# Nanobody mutations against ribosomal protein bL21

The target is bacterial large ribosomal subunit protein bL21: MYAIVDVGGKQYKVEEEQIIYVEKVKSVEAGDEITLDKVLFLKTDENSKVGTPYVDGAKVVAEVVEHGKDRKVQIVKFEGRKNYRRKKGHRQPYTALKVKEIQG

The starting nanobody, numbered sequentially rather than by an antibody scheme: QVQLVESGGGSVQAGGSLRLSCAASGSISSIDSMGWYRQAPGKQRELVAAIYSNGGTRYADFVKGRFTISRDNAKNTVYLQMNSLKPEDTAVYYCKALRNGDDNPYLVRSYWGQGTQVTVSS

Predicted complex (target, then binder):
């Protein structure tokens, strides 16, 4: 059983008991339980449901594990000289979610 | 705040039936879903059945059509009709409710009852 959910305009495949890393959800804190209600697709053992655009009544319940910054993004800038490079770390904020239950 | 009160547990012989009830009270207008979990000694708590706000239901594989969850919205009560009980169904059964947060569309809160013992003798 898995779902495809939209969080912040990005899509994630989720399964129960999985930890997923989404773009930071600023309004929640570690330890909170949340719902993700923008379910685009739901696959169960018996059938599948395709959203138009969302599967009605489907939700994903998750626990917020942490907020963090993941994966440095190296930004290479050229400043009027050939082969001049300036490495600048840019860490993407994320929220780690443990998927507790897929409802649908 | 939500309070959950289970009832209907007890001892039965294998093949028997029990009906569990869970009445919800307090701030119940925002309850999203309710369900039953069980925990046998030395085991982790596991889902038995759930009923969602849209009327949809989910059953654990081990239920195999023996149990039925239902909801009386007027009484804010969920029931678990348990038929064809087996000794392996012996456990403490807990009611769970998920309540939507009032101030954040993402938040939910889990509330648990105190549990009711079900014992099935062979």
């Amino acid at each position: 059983m898995y779902a495809i959910v939209d969080v912040g305009g990005k899509q994630y495949k989720v399964e129960e008991e999985q930890i997923i890393y989404v773009e930071k959800v600023k309004s929640v804190e570690a330890g909170d339980e949340i719902t993700l209600d923008k379910v685009l697709f739901l696959k169960t053992d018996e059938n599948s449901k395709v959203g138009t655009p969302y599967v009605d009544g489907a939700k994903v319940v998750a626990e917020v594990v942490e907020h963090g910054k993941d994966r440095k993004v190296q930004i290479v800038k050229f400043e009027g000289r050939k082969n001049y490079r300036r490495k600048k770390g840019h860490r993407q904020p994320y929220t780690a979610l443990k998927v507790k239950e897929i409802q649908g | 705040q939500v309070q959950l009160v289970e009832s209907g547990g007890g001892s039965v012989q294998a093949g028997g039936s029990l009906r569990l009830s869970c009445a919800a009270s307090g701030s119940i207008s925002s309850i999203d879903s309710m369900g039953w979990y069980r925990q046998a000694p030395g085991k982790q708590r596991e889902l038995v059945a759930a009923i969602y706000s849209n009327g949809g239901t989910r059953y654990a594989d081990f239920v195999k059509g023996r149990f039925t969850i239902s909801r009386d919205n007027a009484k804010n009560t969920v029931y678990l009709q348990m038929n064809s009980l087996k000794p392996e169904d012996t456990a403490v059964y807990y009611c769970k409710a998920l309540r939507n947060g009032d101030d954040n569309p993402y938040l939910v809160r889990s509330y648990w009852g105190q549990g009711t013992q079900v014992t099935v003798s062979s």

All structures and binding changes here are computed predictions, not lab measurements.

## Step 1: R58W + Y106W

R58W + Y106W is predicted to bind far worse than the starting design, which remains the parent sequence. In the parent, R58 in CDR2 forms a salt bridge with target E16 and hydrogen-bonds to the backbone of target I102. Y106 in CDR3 rests against target V25, I34 and L36 and pairs backbones with target T35. The variant cannot be placed reliably, perhaps because of the lost charge or added bulk.

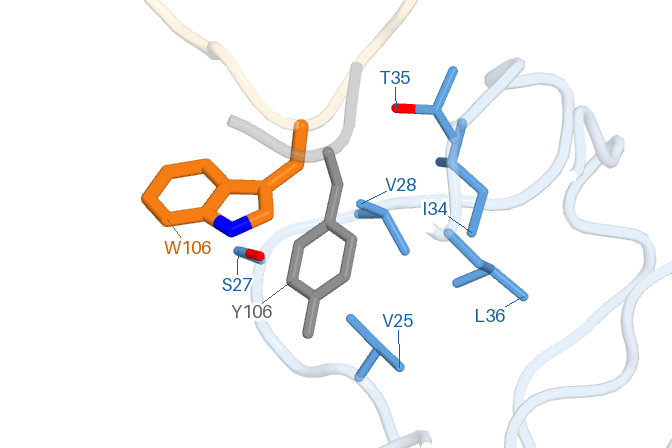
Y106W on the parent's pose, with the old side chain gray, the new one orange and target V25, I34, T35 and L36 blue. The close-ups each come from a single predicted structure, whose polar contacts are dashed; the text follows the consensus of the predictions, so the two can differ.

## Step 2: D32N + P105Q

D32N + P105Q ranks better and becomes the parent sequence. Binder position 32 in CDR1 gives up a salt bridge with target K59 and now only grazes target T35, K59 and Q103. In CDR3, Q105 brushes target T35 as the proline did. These contacts do not explain the gain.

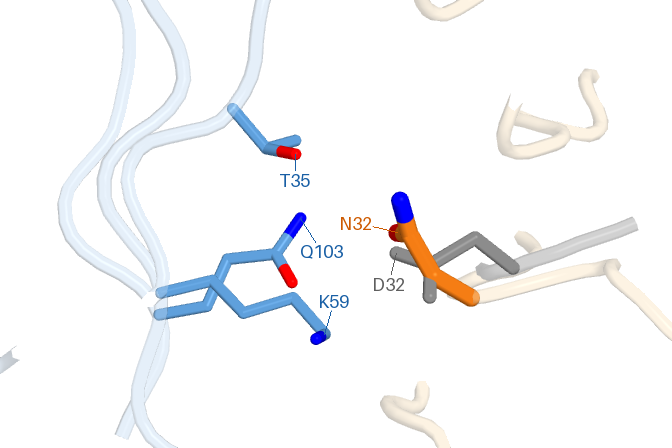
D32N beside target T35, K59 and Q103.

## Step 3: M34V + L98R

M34V + L98R ranks about the same and is not kept. R98 in CDR3 retains the leucine's contact with target V61 and adds salt bridges to target E33 and E101. Binder position 34 makes no consistent contact with either side chain. The cost of burying charges, or an internal effect of M34V, may offset the new bridges.

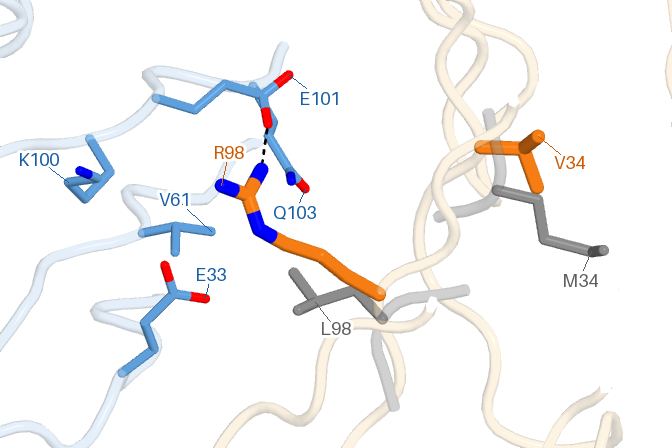
M34V + L98R with target E33, V61 and E101.

## Step 4: S33L + Y106I

S33L + Y106I is predicted to destabilize the complex greatly and is dropped. In the parent, S33 in CDR1 only skims target Q103, while Y106 covers a hydrophobic patch. No dependable pose emerges. Isoleucine may fill the ring's space poorly, or leucine may crowd the interface.

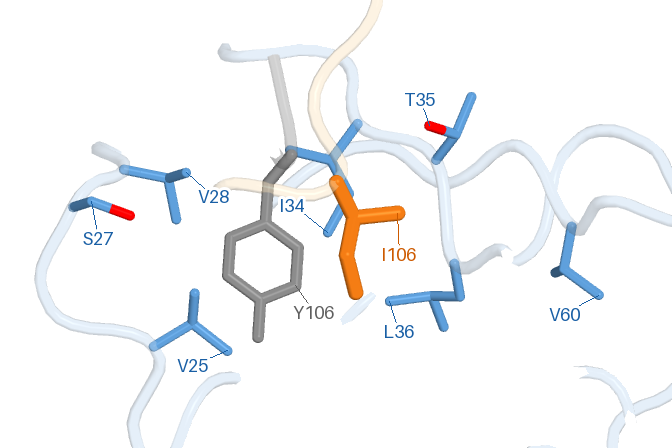
Y106I on the parent's pose, near target V25, I34 and L36.

## Step 5: R58G + Y106H

R58G + Y106H ranks far worse, so the parent sequence stands. Glycine cannot bridge to target E16, and histidine offers target V25, I34 and L36 a smaller, more polar ring. Either could explain why the variant has no well-defined placement.

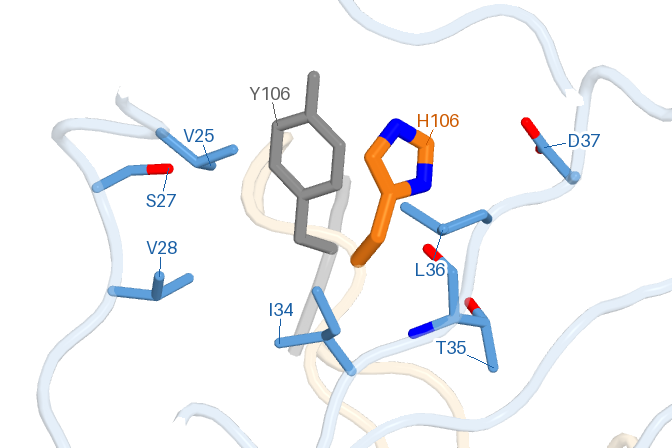
Y106H on the parent's pose, near target V25, I34, T35 and L36.

## Step 6: L98R + N100Y

L98R + N100Y is predicted to bind far better and is carried forward. R98 again bridges the acidic target residues E33 and E101 while touching target V61. In CDR3, N100 hardly reached target T35, whereas Y100 lies against target T35 and K59. Binder N32 gains a hydrogen bond to target Q103, although binder D61 nears the like-charged target D45. The contrast with step 3 suggests that the tyrosine's broad ring helps, alone or together with R98.

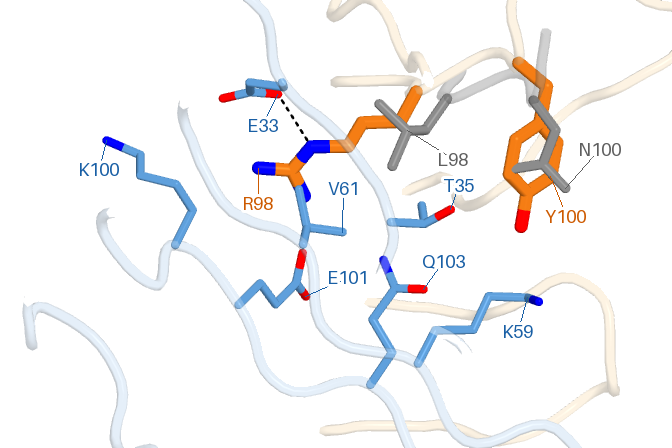
L98R + N100Y with target E33, T35, K59, V61 and E101.

## Step 7: R98H + L107K

R98H + L107K ranks far worse and is discarded. H98 trades the bridges to target E33 and E101 for a hydrogen bond to target Q103. In CDR3, L107 touched target V28 and D32, while K107 forms a salt bridge with the aspartate and leaves the valine. The new polar contacts apparently cannot replace the lost bridges and hydrophobic packing.

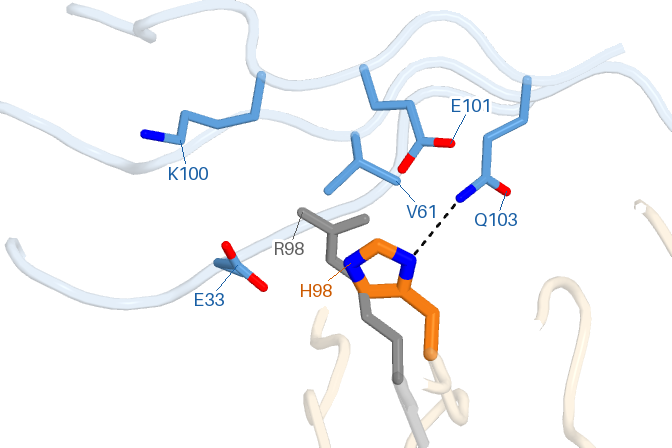
R98H among target E33, V61, E101 and Q103.

## Step 8: N32S + R58N

With N32S + R58N, the nanobody is predicted to bind far worse, and neither mutation is kept. In the parent, N32 bonds to target Q103, and R58 reaches target E16 and I102. The variant's pose is uncertain, but both replacements are shorter and may fall out of reach.

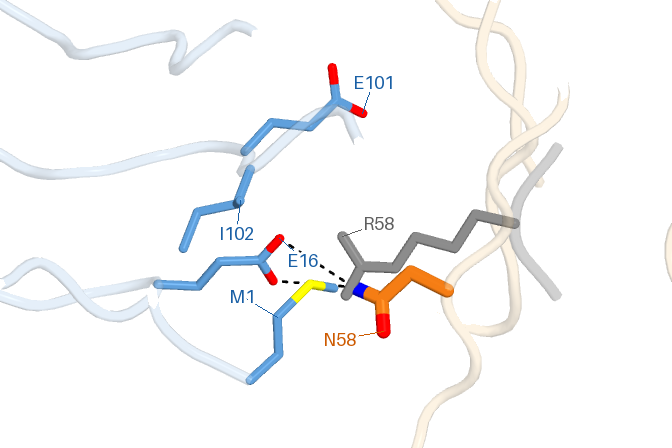
R58N with target E16, E101 and I102.

## Step 9: N54S + Y100L

N54S + Y100L ranks far worse, leaving the parent unchanged. S54 in CDR2 still touches target G57, but L100 loses target K59 and only grazes target T35. Losing the ring's packing is a plausible cause, though N54S may contribute.

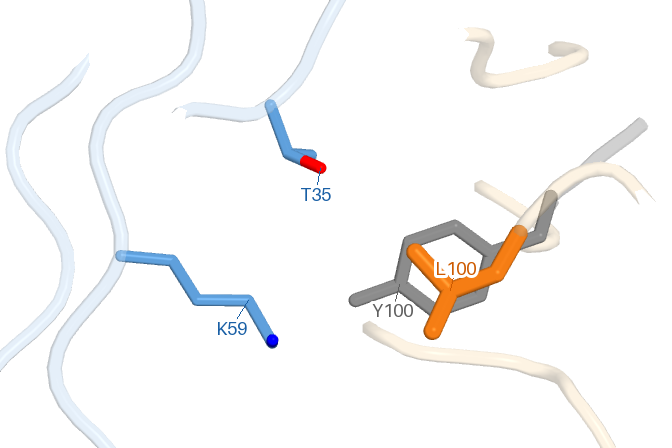
Y100L beside target T35 and K59.

## Step 10: N104H + Y106D

N104H + Y106D is predicted to destabilize the complex severely and is rejected. In the parent's CDR3, N104 hydrogen-bonds to the backbone of target S27, and Y106 leans on target I34. The variant has no reliable pose. A carboxylate would probably suit that nonpolar surface poorly.

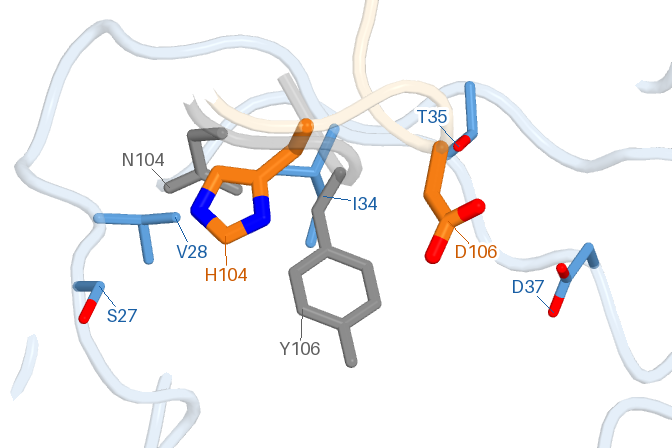
N104H + Y106D on the parent's pose, near target S27, I34 and T35.

## Step 11: Y52T + L107N

Y52T + L107N ranks far worse and is dropped. The parent's Y52 in CDR2 hydrogen-bonds to target E101 and lies against target Q103, while L107 meets target V28 and D32. The variant cannot be placed with confidence, possibly because both mutations remove nonpolar surface.

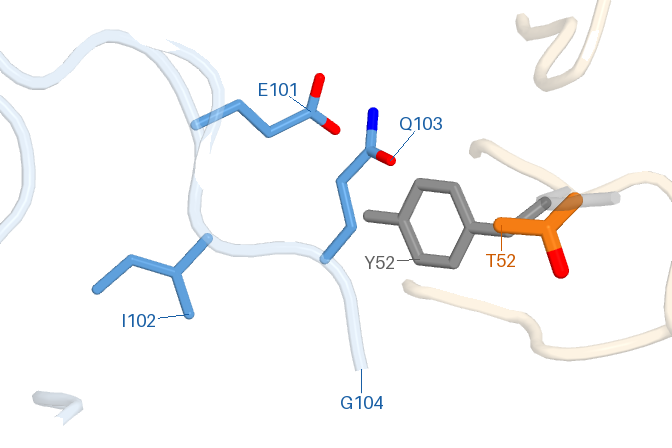
Y52T on the parent's pose, near target E101 and Q103.

## Step 12: R58Y + L107I

R58Y + L107I is predicted to bind worse and is not kept. Y58 loses the arginine's bonds to target E16 and I102 and finds no lasting partner. I107 keeps target V28 but loses target D32. Binder N54 gains a hydrogen bond to the backbone of target G57, which seems too little to compensate.

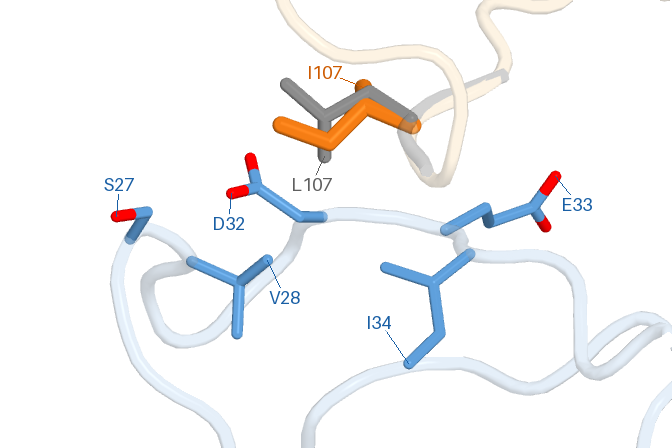
L107I beside target V28 and D32.

## Step 13: G101D + V108L

G101D + V108L, both in CDR3, is predicted to stabilize the complex and joins the parent sequence. L108 preserves the valine's backbone pairing with target E33 and its packing against target E33 and T35, and now also reaches target V61. Binder N54 bonds to the backbone of target G57. Binder position 101 has no consistent contact before or after, so leucine's longer reach is the likelier cause, though it is not tested alone.

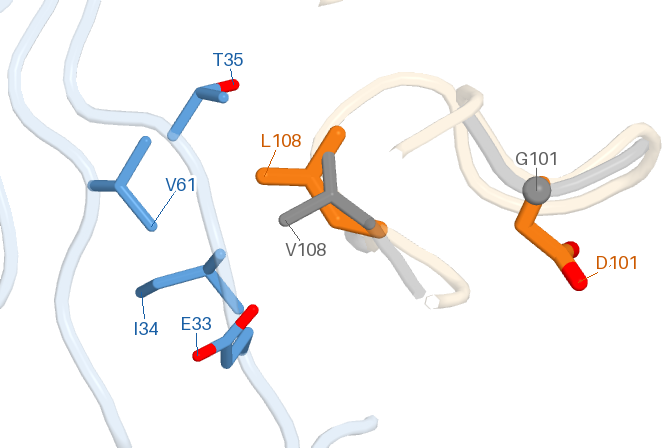
G101D + V108L with target E33, T35 and V61.

## Step 14: A50D + Y106F

A50D + Y106F ranks worse, and the parent stays. In CDR2, D50 presses a negative charge against target E101, which alanine hardly touched. F106 keeps the backbone pairing with target T35, loses another hydrogen bond to it and touches target D37. Charge repulsion may explain the drop, even though binder R58 gains a bridge to target E101.

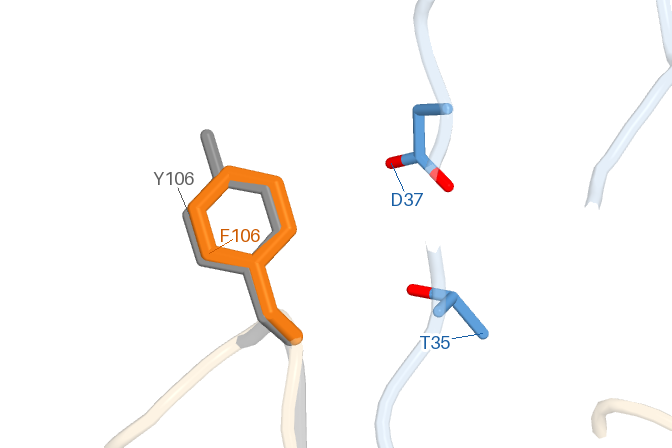
Y106F beside target T35 and D37.

## Step 15: N54S + L107N

N54S + L107N is predicted to bind far worse and is discarded. The nanobody docks differently: position 54 moves from target G57 to target E33 and V61, and position 107 leaves target D32 to skim target S27. The original residues may help hold the orientation.

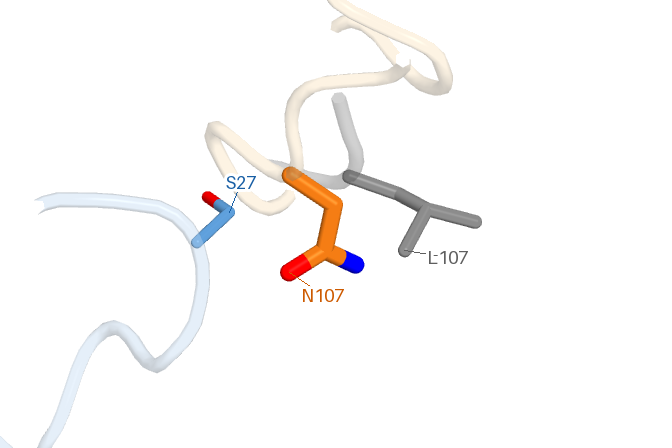
L107N near target S27, with the parent laid onto the variant's pose.

## Step 16: Y52V + R98N

Y52V + R98N ranks far worse and is rejected. Valine lacks the ring that lay against target E101 and Q103, and neutral asparagine cannot form salt bridges with target E33 and E101. Either loss could account for the lack of a dependable pose.

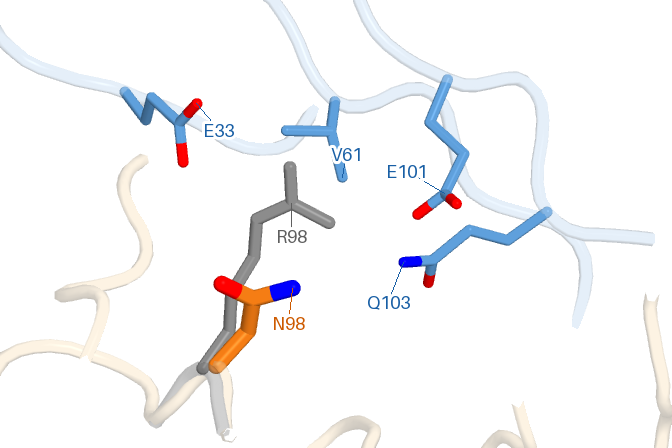
R98N on the parent's pose, near target E33 and E101.

## Step 17: Y52W + Y100K

Y52W + Y100K is predicted to bind better and becomes the parent sequence. The larger W52 still covers target E101 and Q103, extends to target G104 and hydrogen-bonds to target E101. Binder K100 keeps target T35 and exchanges packing against target K59 for a salt bridge with target D37. Binder N54 adds a bond to the backbone of target G104. Together these gains seem to outweigh binder R98 nearing the like-charged target K100.

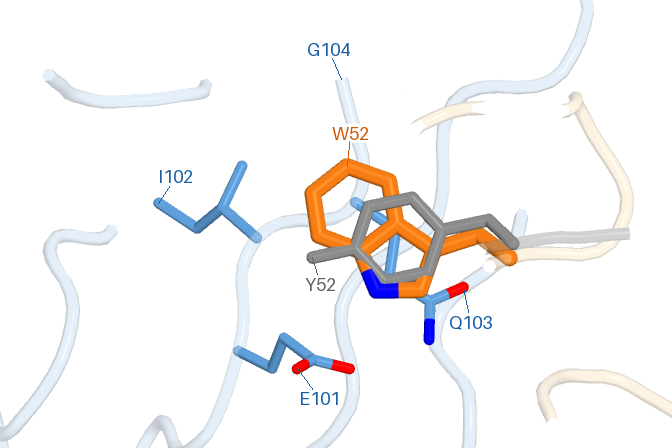
Y52W with target E101, Q103 and G104.

## Step 18: S33N + R58I

S33N + R58I is predicted to destabilize the complex greatly and is dropped. I58 touches target E101 instead of bridging to target E16, and N33 grazes target V61 and E101 rather than Q103. Binder N32, W52 and N54 each lose a hydrogen bond, and new bonds from binder K96 and S110 to target E33 apparently fail to compensate.

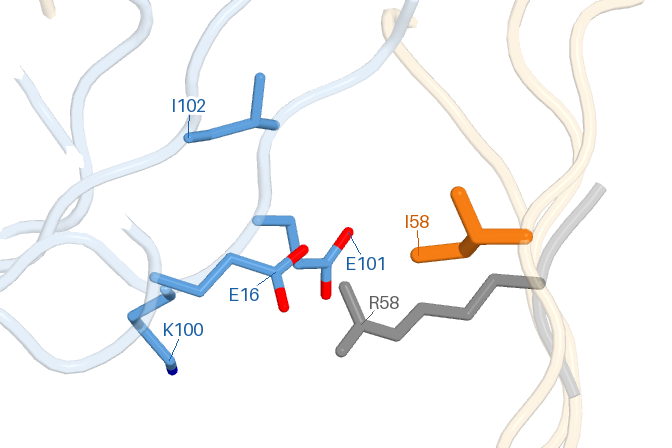
R58I with target E16, E101 and I102.

## The final design

The best design comes from step 17 and ranks far better than the start, with a confidently predicted interface. It carries D32N + Y52W + L98R + N100K + G101D + P105Q + V108L.

Its sequence: QVQLVESGGGSVQAGGSLRLSCAASGSISSINSMGWYRQAPGKQRELVAAIWSNGGTRYADFVKGRFTISRDNAKNTVYLQMNSLKPEDTAVYYCKARRKDDDNQYLLRSYWGQGTQVTVSS

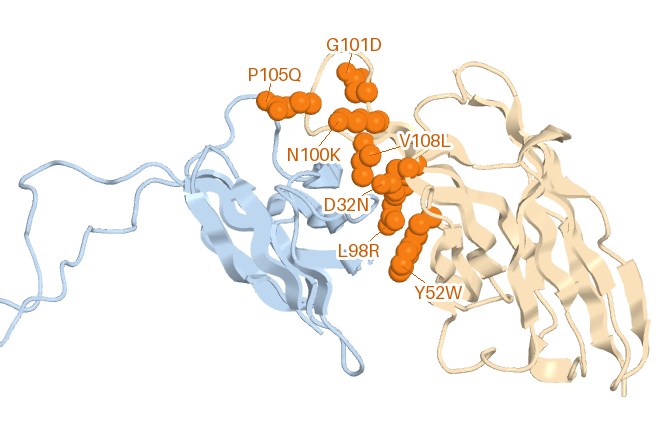
The final complex, with the target pale blue, the binder pale orange and side chains that differ from the start as orange spheres.

## What bL21 wants from a binder

Mutations come in pairs here, so preferences at single positions are inferences. The predictions favor long, positive side chains facing the target's acids: R58 at target E16, R98 between target E33 and E101, and K100 at target D37. Tyrosine also serves at binder position 100, through packing.

They also favor a CDR3 whose backbone pairs with the target strand at E33 and T35, with Y106 over target V25, I34 and L36, L107 against target D32, and L108 reaching target V61. In CDR2, the preference is for a large aromatic residue at 52 against target E101 and Q103, with N54 bonding to nearby target backbone.

The predictions argue against replacing R58, Y106 or L107, since every variant that does so ranks worse. They also disfavor shrinking binder positions 52 or 98, and placing an acid at binder position 50 beside target E101.